The target is a DUF35 domain-containing protein from Micrococcaceae.

Target sequence: MTSTASCTNTGIYRIIPSANGSFPLLPDSPRGSDATPLVRLSSTHLKNDPPTVDLSVALFEVSSPASKDFPGLALGQEATFDGYTIRITSICEGEVRFDLVQQPG

Starting binder sequence: SLFESEEERANRQILARARIYADRAMAQESPEAVGIRVNQSDKFVNFMFGDKESPFFKKAMALVEEARRHYAEVKARN

Folding the sequences together gives this model.
């Protein structure tokens, strides 16, 4: 019921209200920065029990562009894309934080 | 306010990356290579900025437009 338990204000990576993309950017892929995934907040659902977020992840590598949506992520849940795994560490009004659990290489 | 907010810092860091992508386009000399990099730059900026009215978005799109002008110049030379 309480949404405040998910708003921990912890996590190295942060998506902020004035930009939908995360900061700092993820560490570069072994294929170079063009292949480094970008993470964007699509929406927050603070009224859900537990609260959730919807994220979009994309890369714009010329030879191999790719993207994936990750709906319904709650605190502690993970998303894996192109060898990167992130874990949701905070869900606040209009803001998400996460940690990088695994990266390629 | 004399103190930069975390939002301002984050937007400035994303803008700095937009500069890098635009510079990569400026470094290309073939129309195909420039065009590919311009498209990449445009997609990056539009993916990373949710508020199209923000001064940071406008600054980032100005970099994309600079790369587009380079694309036009390279096409004209060929």
């Amino acid at each position: 019921m309480t949404s405040t338990a998910s708003c921990t204000n912890t996590g190295i990576y942060r998506i902020i209200p004035s930009a939908n993309g995360s900061f700092p950017l993820l560490p570069d892929s072994p294929r170079g920065s063009d292949a480094t995934p970008l993470v964007r907040l699509s929406s927050t659902h603070l009224k859900n029990d537990p609260p959730t977020v919807d994220l979009s992840v994309a890369l714009f590598e010329v030879s191999s562009p790719a993207s994936k949506d990750f709906p319904g992520l709650a605190l502690g849940q993970e998303a894996t894309f192109d060898g990167y795994t992130i874990r949701i560490t905070s869900i606040c009004e209009g803001e998400v934080r996460f940690d990088l659990v695994q990266q390629p290489g | 306010s004399l103190f930069e907010s975390e939002e301002e810092r984050a937007n400035r860091q994303i803008l700095a990356r937009a500069r890098i992508y635009a510079d990569r386009a400026m470094a290309q000399e073939s129309p195909e290579a420039v065009g590919i990099r311009v498209n990449q730059s445009d997609k990056f900026v539009n993916f990373m900025f949710g508020d199209k009215e923000s001064p940071f978005f406008k600054k980032a799109m100005a970099l994309v437009e600079e790369a587009r002008r380079h694309y036009a110049e390279v096409k004209a030379r060929n």

Every structure and effect described here was computed, and none rests on a binding measurement.

## Trial 1: A10Q

A10Q was predicted to bind more weakly than the starting design. Ala10, in the binder's first helix, rested against the target's Phe23. Glutamine kept that contact but added no other, and the binder's Phe47 lost touch with the target's Val57. A longer, polar side chain may have fitted poorly beside the aromatic ring. The starting sequence remained the working design.

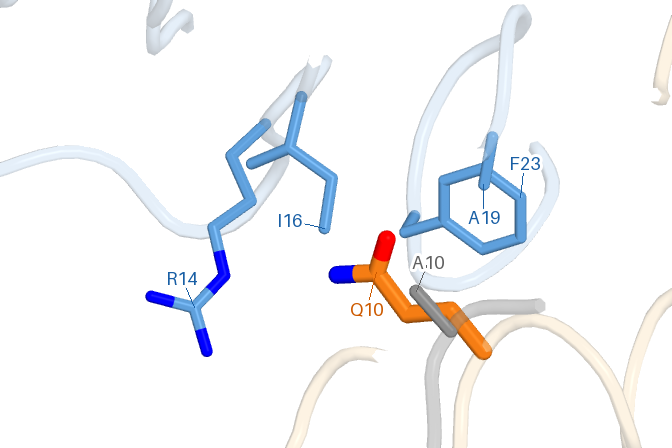
A10Q, with the old side chain in gray, the new one in orange, and the target's Arg14, Ile16, Ala19 and Phe23 in blue. In every panel, a dashed line is a polar contact in that particular model; only those that persist from model to model count as bonds in the text.

## Trial 2: F47T

F47T came out far behind in the prediction and was dropped. Phe47, in the binder's second helix, lay across the target's strand residues Leu38, Val39, Arg40, Ser56, Val57 and Ala58, and reached Phe60 in a loop. With threonine, the binder could not be placed reliably. A short, partly polar side chain probably could not cover the surface that the flat ring had covered.

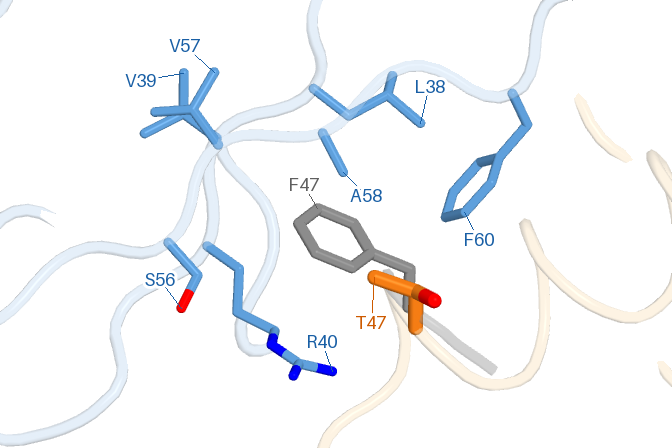
F47T laid onto the earlier design's pose, near the target's Leu38, Arg40, Ala58 and Phe60.

## Trial 3: N11M+I14F

N11M+I14F was predicted to bind more tightly and became the working design. In the first helix, Asn11 had only grazed the target's Ser18 and Ala19, while Ile14 had grazed Ala19, Gly21 and Ser22. Now Met11 settled against Ala19, and Phe14 against Gly21, Ser22 and Leu25.

Small target residues leave their backbone accessible, so a flexible methionine or a flat ring can lie close and bury surface. That plausibly explained the gain, though the credit could not be divided between the mutations.

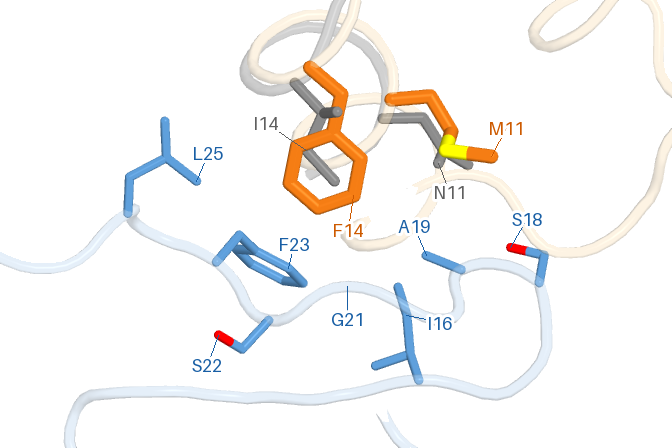
N11M+I14F beside the target's Ser18, Ala19, Gly21, Ser22 and Leu25.

## Trial 4: Q40V

Q40V was predicted to be very harmful and was not kept. The binder's Gln40, in the second helix, had hydrogen-bonded to the target's Asp34 and to the backbone of Phe60, linking two loops. Valine's side chain can make neither bond, which may be why the variant had no dependable position on the target.

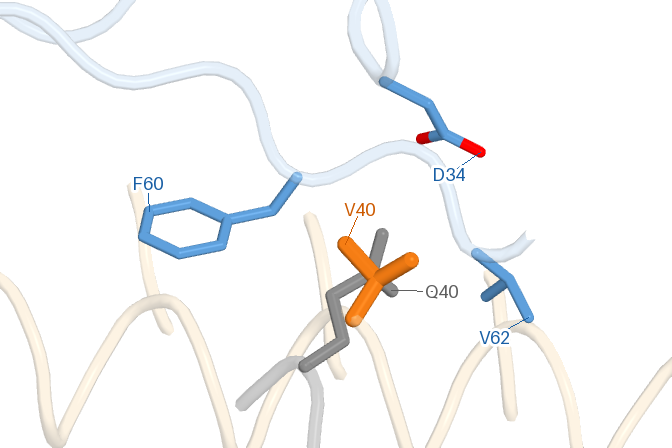
Q40V with the target's Asp34, Phe60 and Val62.

## Trial 5: F47D

With F47D, predicted binding was far weaker, and the working design stood. No trustworthy complex emerged once aspartate replaced the ring that had stretched from the target's Leu38 to Phe60. Although the target's Arg40 offered an opposite charge nearby, aspartate is short and costly to strip of water, so it was probably a poor substitute for a broad nonpolar contact.

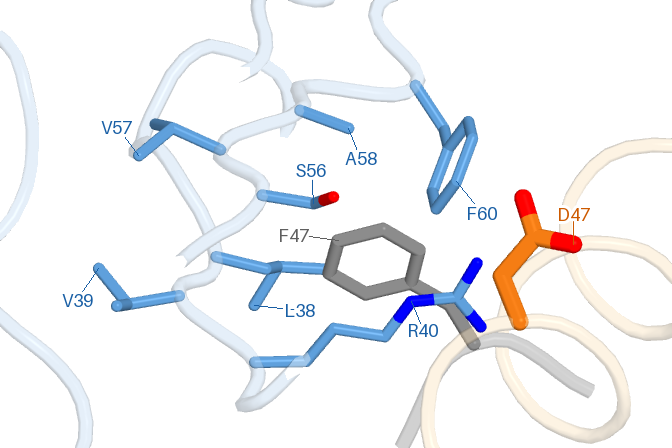
F47D laid onto the earlier design's pose, near the target's Leu38, Arg40, Ser56 and Phe60.

## Trial 6: E6Y

E6Y came out ahead in the prediction and joined N11M+I14F in the working design. Glu6, early in the first helix, had formed a salt bridge with the target's Arg14 but also sat near the like charge of the target's Glu95. Tyrosine stayed against Arg14, extended to Ile16 and Phe23, and hydrogen-bonded to the Phe23 backbone.

The wider contact, the new bond and relief from repulsion apparently outweighed both the salt bridge and some lost packing between the binder's Glu7 and the target's Ser18. A salt bridge can be worth less than it looks when a repelling charge lies beside it.

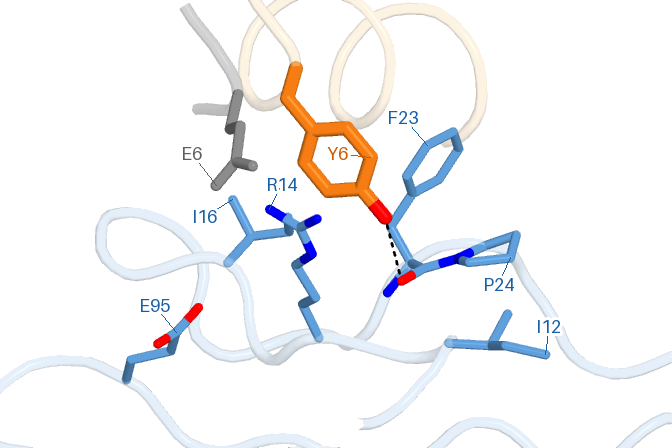
E6Y among the target's Arg14, Ile16, Phe23 and Glu95.

## Trial 7: E7F+R9M

E7F+R9M was predicted to bind much more weakly and was set aside. In the first helix, Glu7 had leaned on the target's Ile16 and hydrogen-bonded to both the side chain and backbone of Ser18, while Arg9 lay against Phe23. The variant's placement was too uncertain to yield contacts. Losing the bonds to Ser18 was a plausible cause, but the change at position 9 could also have contributed.

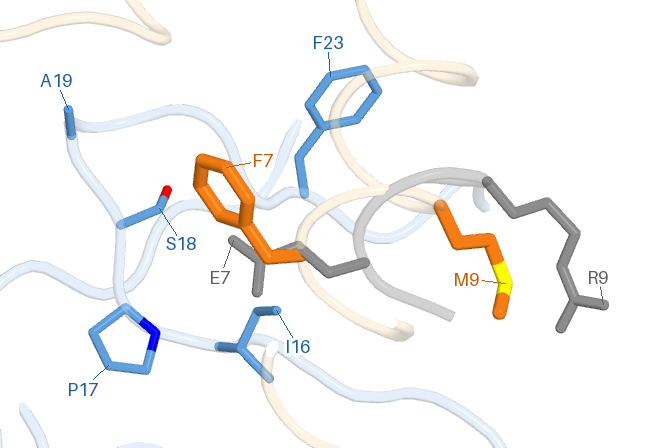
E7F+R9M near the target's Ile16, Ser18 and Phe23.

## Trial 8: R37I

R37I fell far behind in the prediction, so Arg37 stayed. From the second helix, this arginine had formed a salt bridge with the target's Asp34 and touched Val62. Isoleucine held no lasting contact with the target.

The binder's Gln40 also lost its bond to Asp34, and Phe47 drew away from the target's Ser56 and Val57. A backbone hydrogen bond gained between the binder's Met48 and the target's Asn20 did not compensate. Arginine's reach and charge seemed to help seat the whole helix.

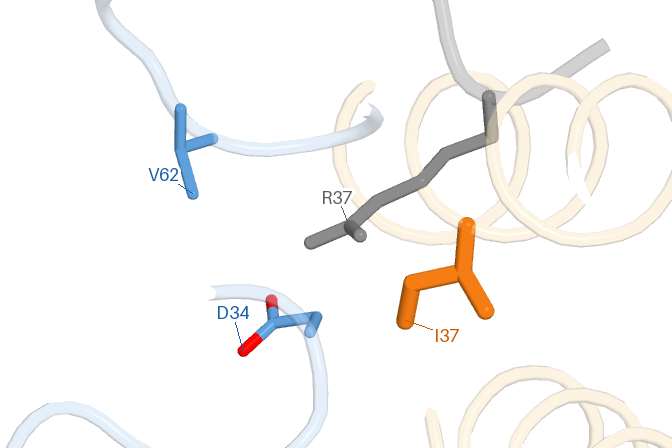
R37I with the target's Asp34 and Val62.

## Trial 9: F47I

F47I was predicted to be strongly harmful and was discarded. With isoleucine in place of the ring over the target's Leu38, Ala58 and their neighbors, the binding arrangement became uncertain. Isoleucine is nonpolar, but it is smaller than phenylalanine and branches near the backbone. Hydrophobicity alone therefore seemed insufficient for this patch.

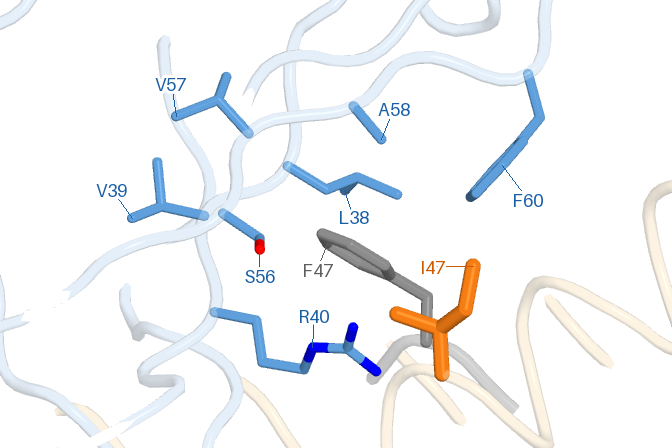
F47I laid onto the earlier design's pose, near the target's Leu38, Val39, Ala58 and Phe60.

## Trial 10: A10F+F44Y

For A10F+F44Y, the prediction was much weaker binding, and neither mutation was kept. The binder's Ala10 had nestled against the target's Ile16 and Phe23, and its Phe44, in the second helix, against Leu38. The variant could not be positioned with confidence. Crowding at position 10 would fit the earlier glutamine result, but a new hydroxyl near the nonpolar Leu38 might also have been costly.

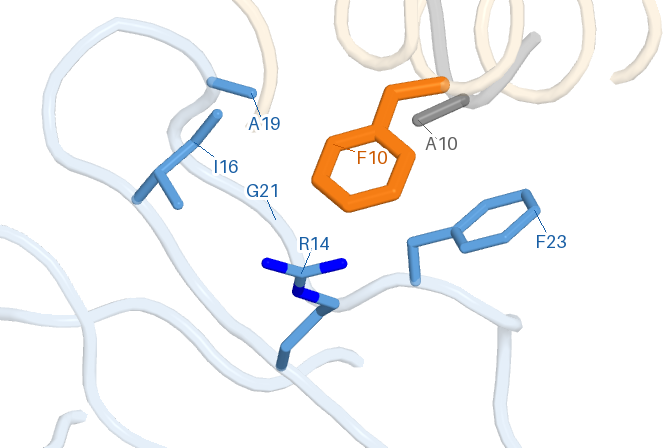
A10F near the target's Arg14, Ile16 and Phe23.

## Trial 11: F47E+G50V

F47E+G50V came out far behind the working design in the prediction and was dropped. Glu47 formed a salt bridge with the target's Arg40 and still touched Phe60, but gave up the rest of the ring's contacts. Val50, in the loop after the second helix, only skimmed the target around Ser18 to Asn20, much as glycine had.

The binder's Phe44 gained contact with Phe60, while its Phe14 left the target's Ser22 and its Met48 left Gly21. The charge pair probably could not repay the lost packing, although replacing a flexible loop glycine may have added to the cost.

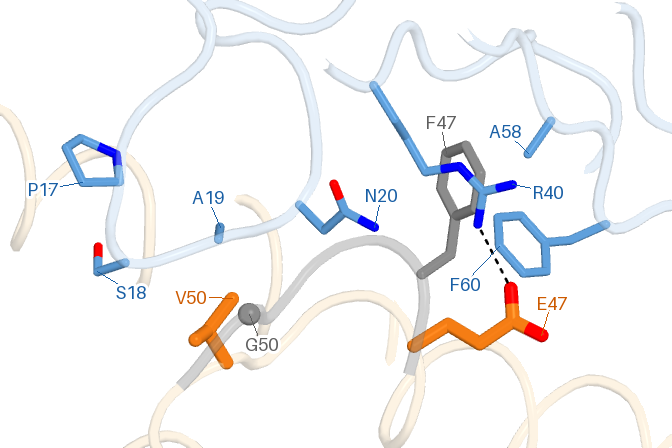
F47E+G50V with the target's Ser18, Ala19, Asn20, Arg40 and Phe60.

## Trial 12: F47W

F47W was predicted to bind far more weakly and was not adopted. Tryptophan kept most of phenylalanine's contacts, missing only the target's Val57, and backbone hydrogen bonds to the target's Asn20 appeared from binder positions 47 and 48. The binder's Phe14, however, lost contact with Gly21.

These modest shifts did not explain so large a drop. Taken with the other substitutions here, the result suggested a site matched closely to phenylalanine's size and shape.

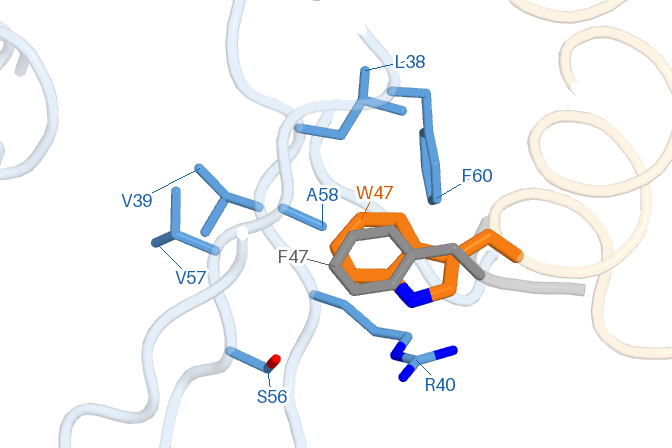
F47W over the target's Leu38, Val39, Arg40, Ser56, Val57, Ala58 and Phe60.

## Trial 13: Q13V+Y21H

Q13V+Y21H was predicted to do considerable harm, leaving the working design unchanged. Gln13, in the first helix, had lain against the target's Phe23 and Leu25 and hydrogen-bonded to the Leu25 backbone. The binder's Tyr21, further along that helix, had only brushed Ser33 and Asp34. No reliable complex was obtained for the variant. Losing glutamine's reach and hydrogen bond seemed the likelier cause, though neither mutation was tested alone.

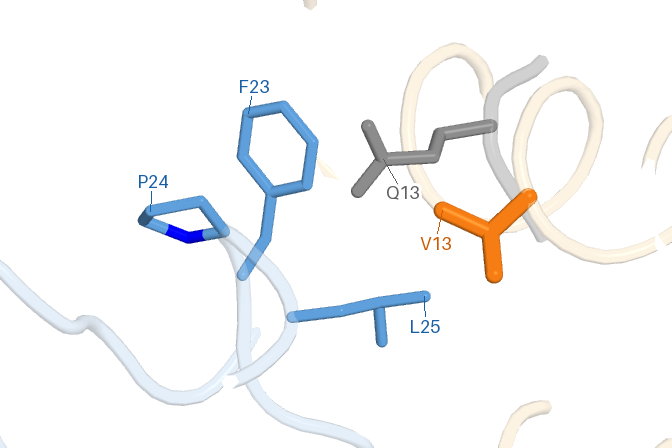
Q13V laid onto the earlier design's pose, beside the target's Phe23, Pro24 and Leu25.

## Trial 14: F44W

F44W ended far behind in the prediction and was set aside. Tryptophan kept Phe44's contact with the target's Leu38 and added Phe60. Elsewhere, the binder's Phe47 lost the target's Val39 and Ser56, and its Phe14 lost Gly21. The larger ring may have gained its own contact by nudging these other rings out of place.

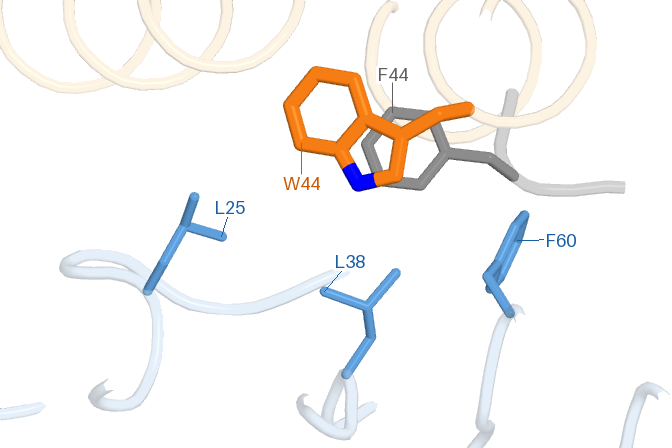
F44W with the target's Leu25, Leu38 and Phe60.

## Trial 15: F14I+R17I

F14I+R17I was predicted to bind much more weakly and was dropped. The binder's Phe14 had covered the target's Gly21, Ser22, Phe23 and Leu25, whereas the restored isoleucine reached only Phe23. Arg17, one helical turn on, had lightly touched Leu25, Asp28 and Ser33, and Ile17 merely brushed Leu25.

The binder's Gln13 also lost its packing and hydrogen bond with Leu25, while Met48 gained Phe23. The pattern supported a ring at position 14, but the effect of R17I could not be separated out.

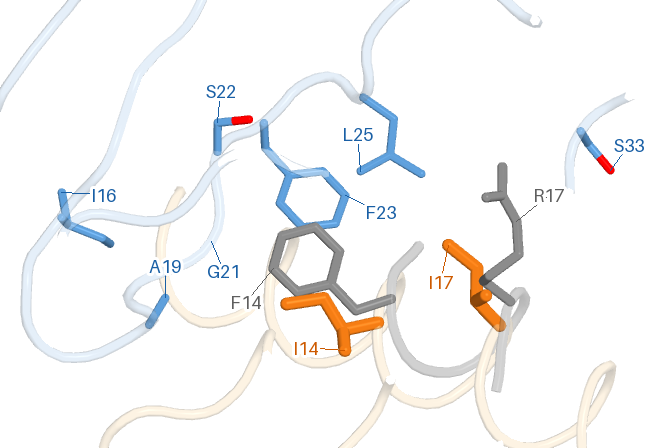
F14I+R17I near the target's Gly21, Ser22, Phe23, Leu25 and Ser33.

## Trial 16: M48F

The prediction put M48F far behind, and Met48 was retained. At the end of the second helix, phenylalanine touched the target's Gly21 and Leu38 just as methionine had, and the binder's Phe44 gained contact with Phe60. The contacts thus left the result unexplained. A rigid ring may simply have fitted less comfortably than a chain able to bend.

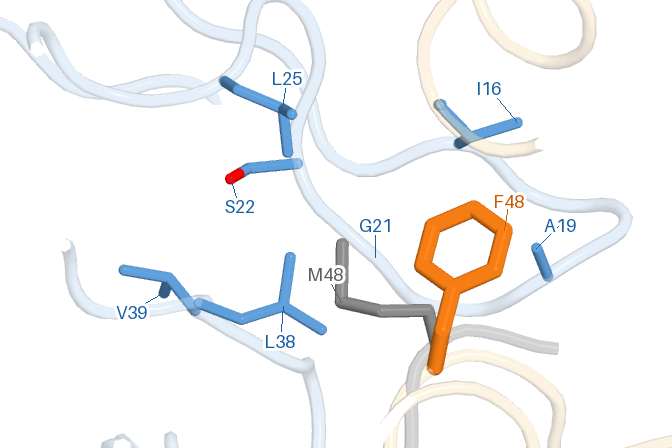
M48F beside the target's Gly21, Leu25, Leu38 and Val39.

## Trial 17: R17I+R37K

R17I+R37K was predicted to be highly harmful and was not carried forward. The binder's Arg17 had only skirted the target's Leu25, Asp28 and Ser33, while Arg37 had paired with Asp34 and touched Val62. The variant's position on the target was unresolved.

Lysine keeps the positive charge but is shorter and lacks arginine's flat hydrogen-bonding group, so it may have engaged Asp34 less well. Yet R17I was also present in the previous large loss involving position 17, and its role remained open.

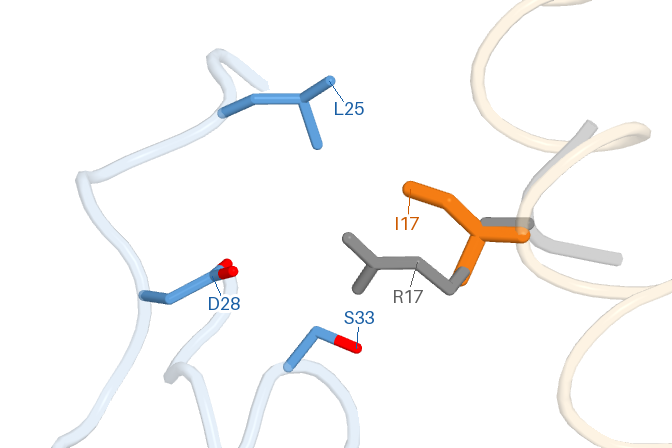
R17I near the target's Leu25, Asp28 and Ser33.

## Trial 18: F49Y

F49Y was predicted to bind more weakly and was not kept. Phe49, in the loop following the second helix, had just grazed the target's Ala19. Tyrosine grazed Ala19 and Asn20, but its hydroxyl made no hydrogen bond to the target. Such marginal contacts offered no clear reason for the decline.

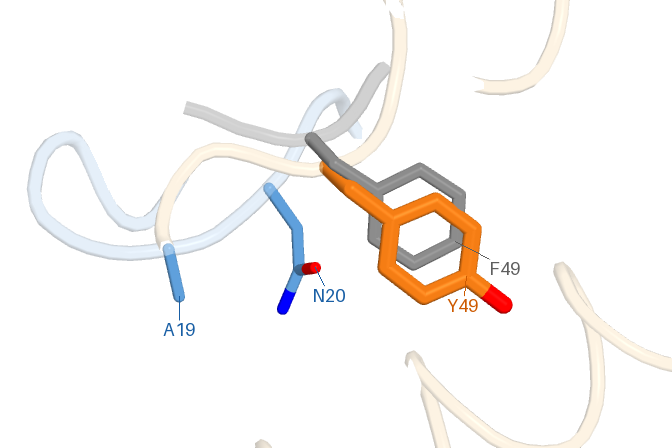
F49Y with the target's Ala19 and Asn20.

## The final design

The best design overall carried E6Y+N11M+I14F, all in the first helix. It was predicted to bind far more tightly than the starting design, and its interface was modelled with confidence.

Final binder sequence: SLFESYEERAMRQFLARARIYADRAMAQESPEAVGIRVNQSDKFVNFMFGDKESPFFKKAMALVEEARRHYAEVKARN

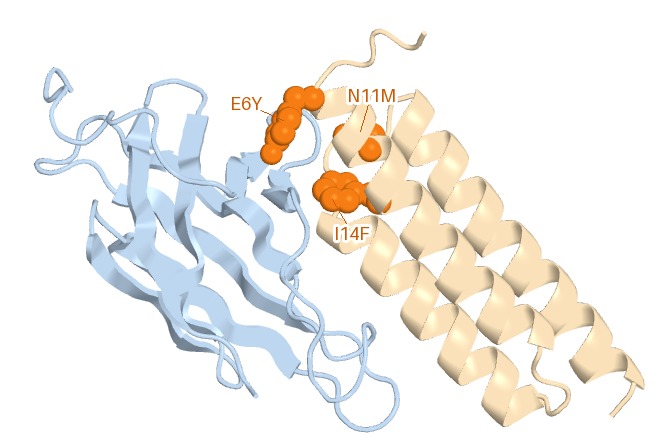
The whole final complex, with the target in pale blue, the binder in pale orange and the side chains that differ from the start as orange spheres.

## What this target wants from a binder

Along the first helix, the predictions favored broad contact with the target from Arg14 to Leu25. Tyr6 supplied a ring and a hydrogen bond to the target's backbone, while Met11 and Phe14, introduced together, covered the small residues Ala19, Gly21 and Ser22. Position 10 did best as a small alanine. The hydrogen-bonding Glu7 and Gln13 also looked worth keeping, though each was changed only within a pair.

Along the second helix, the predictions favored the original side chains. Phe47 made the widest contact, across the target's strands, and every replacement tried was predicted to be far worse. Phe44 and the flexible Met48 flanked it against the target's Leu38. Arg37 and Gln40 provided the long, polar side chains that engaged the target's Asp34, with Gln40 also bonding to the Phe60 backbone.

The predictions argued against swapping those polar residues for short hydrophobic ones, enlarging the side chains at positions 10, 44, 47 or 48, or trading the Phe47 ring for a smaller or charged group. Added bulk was favored where it extended contact with the target while leaving the main existing contacts in place.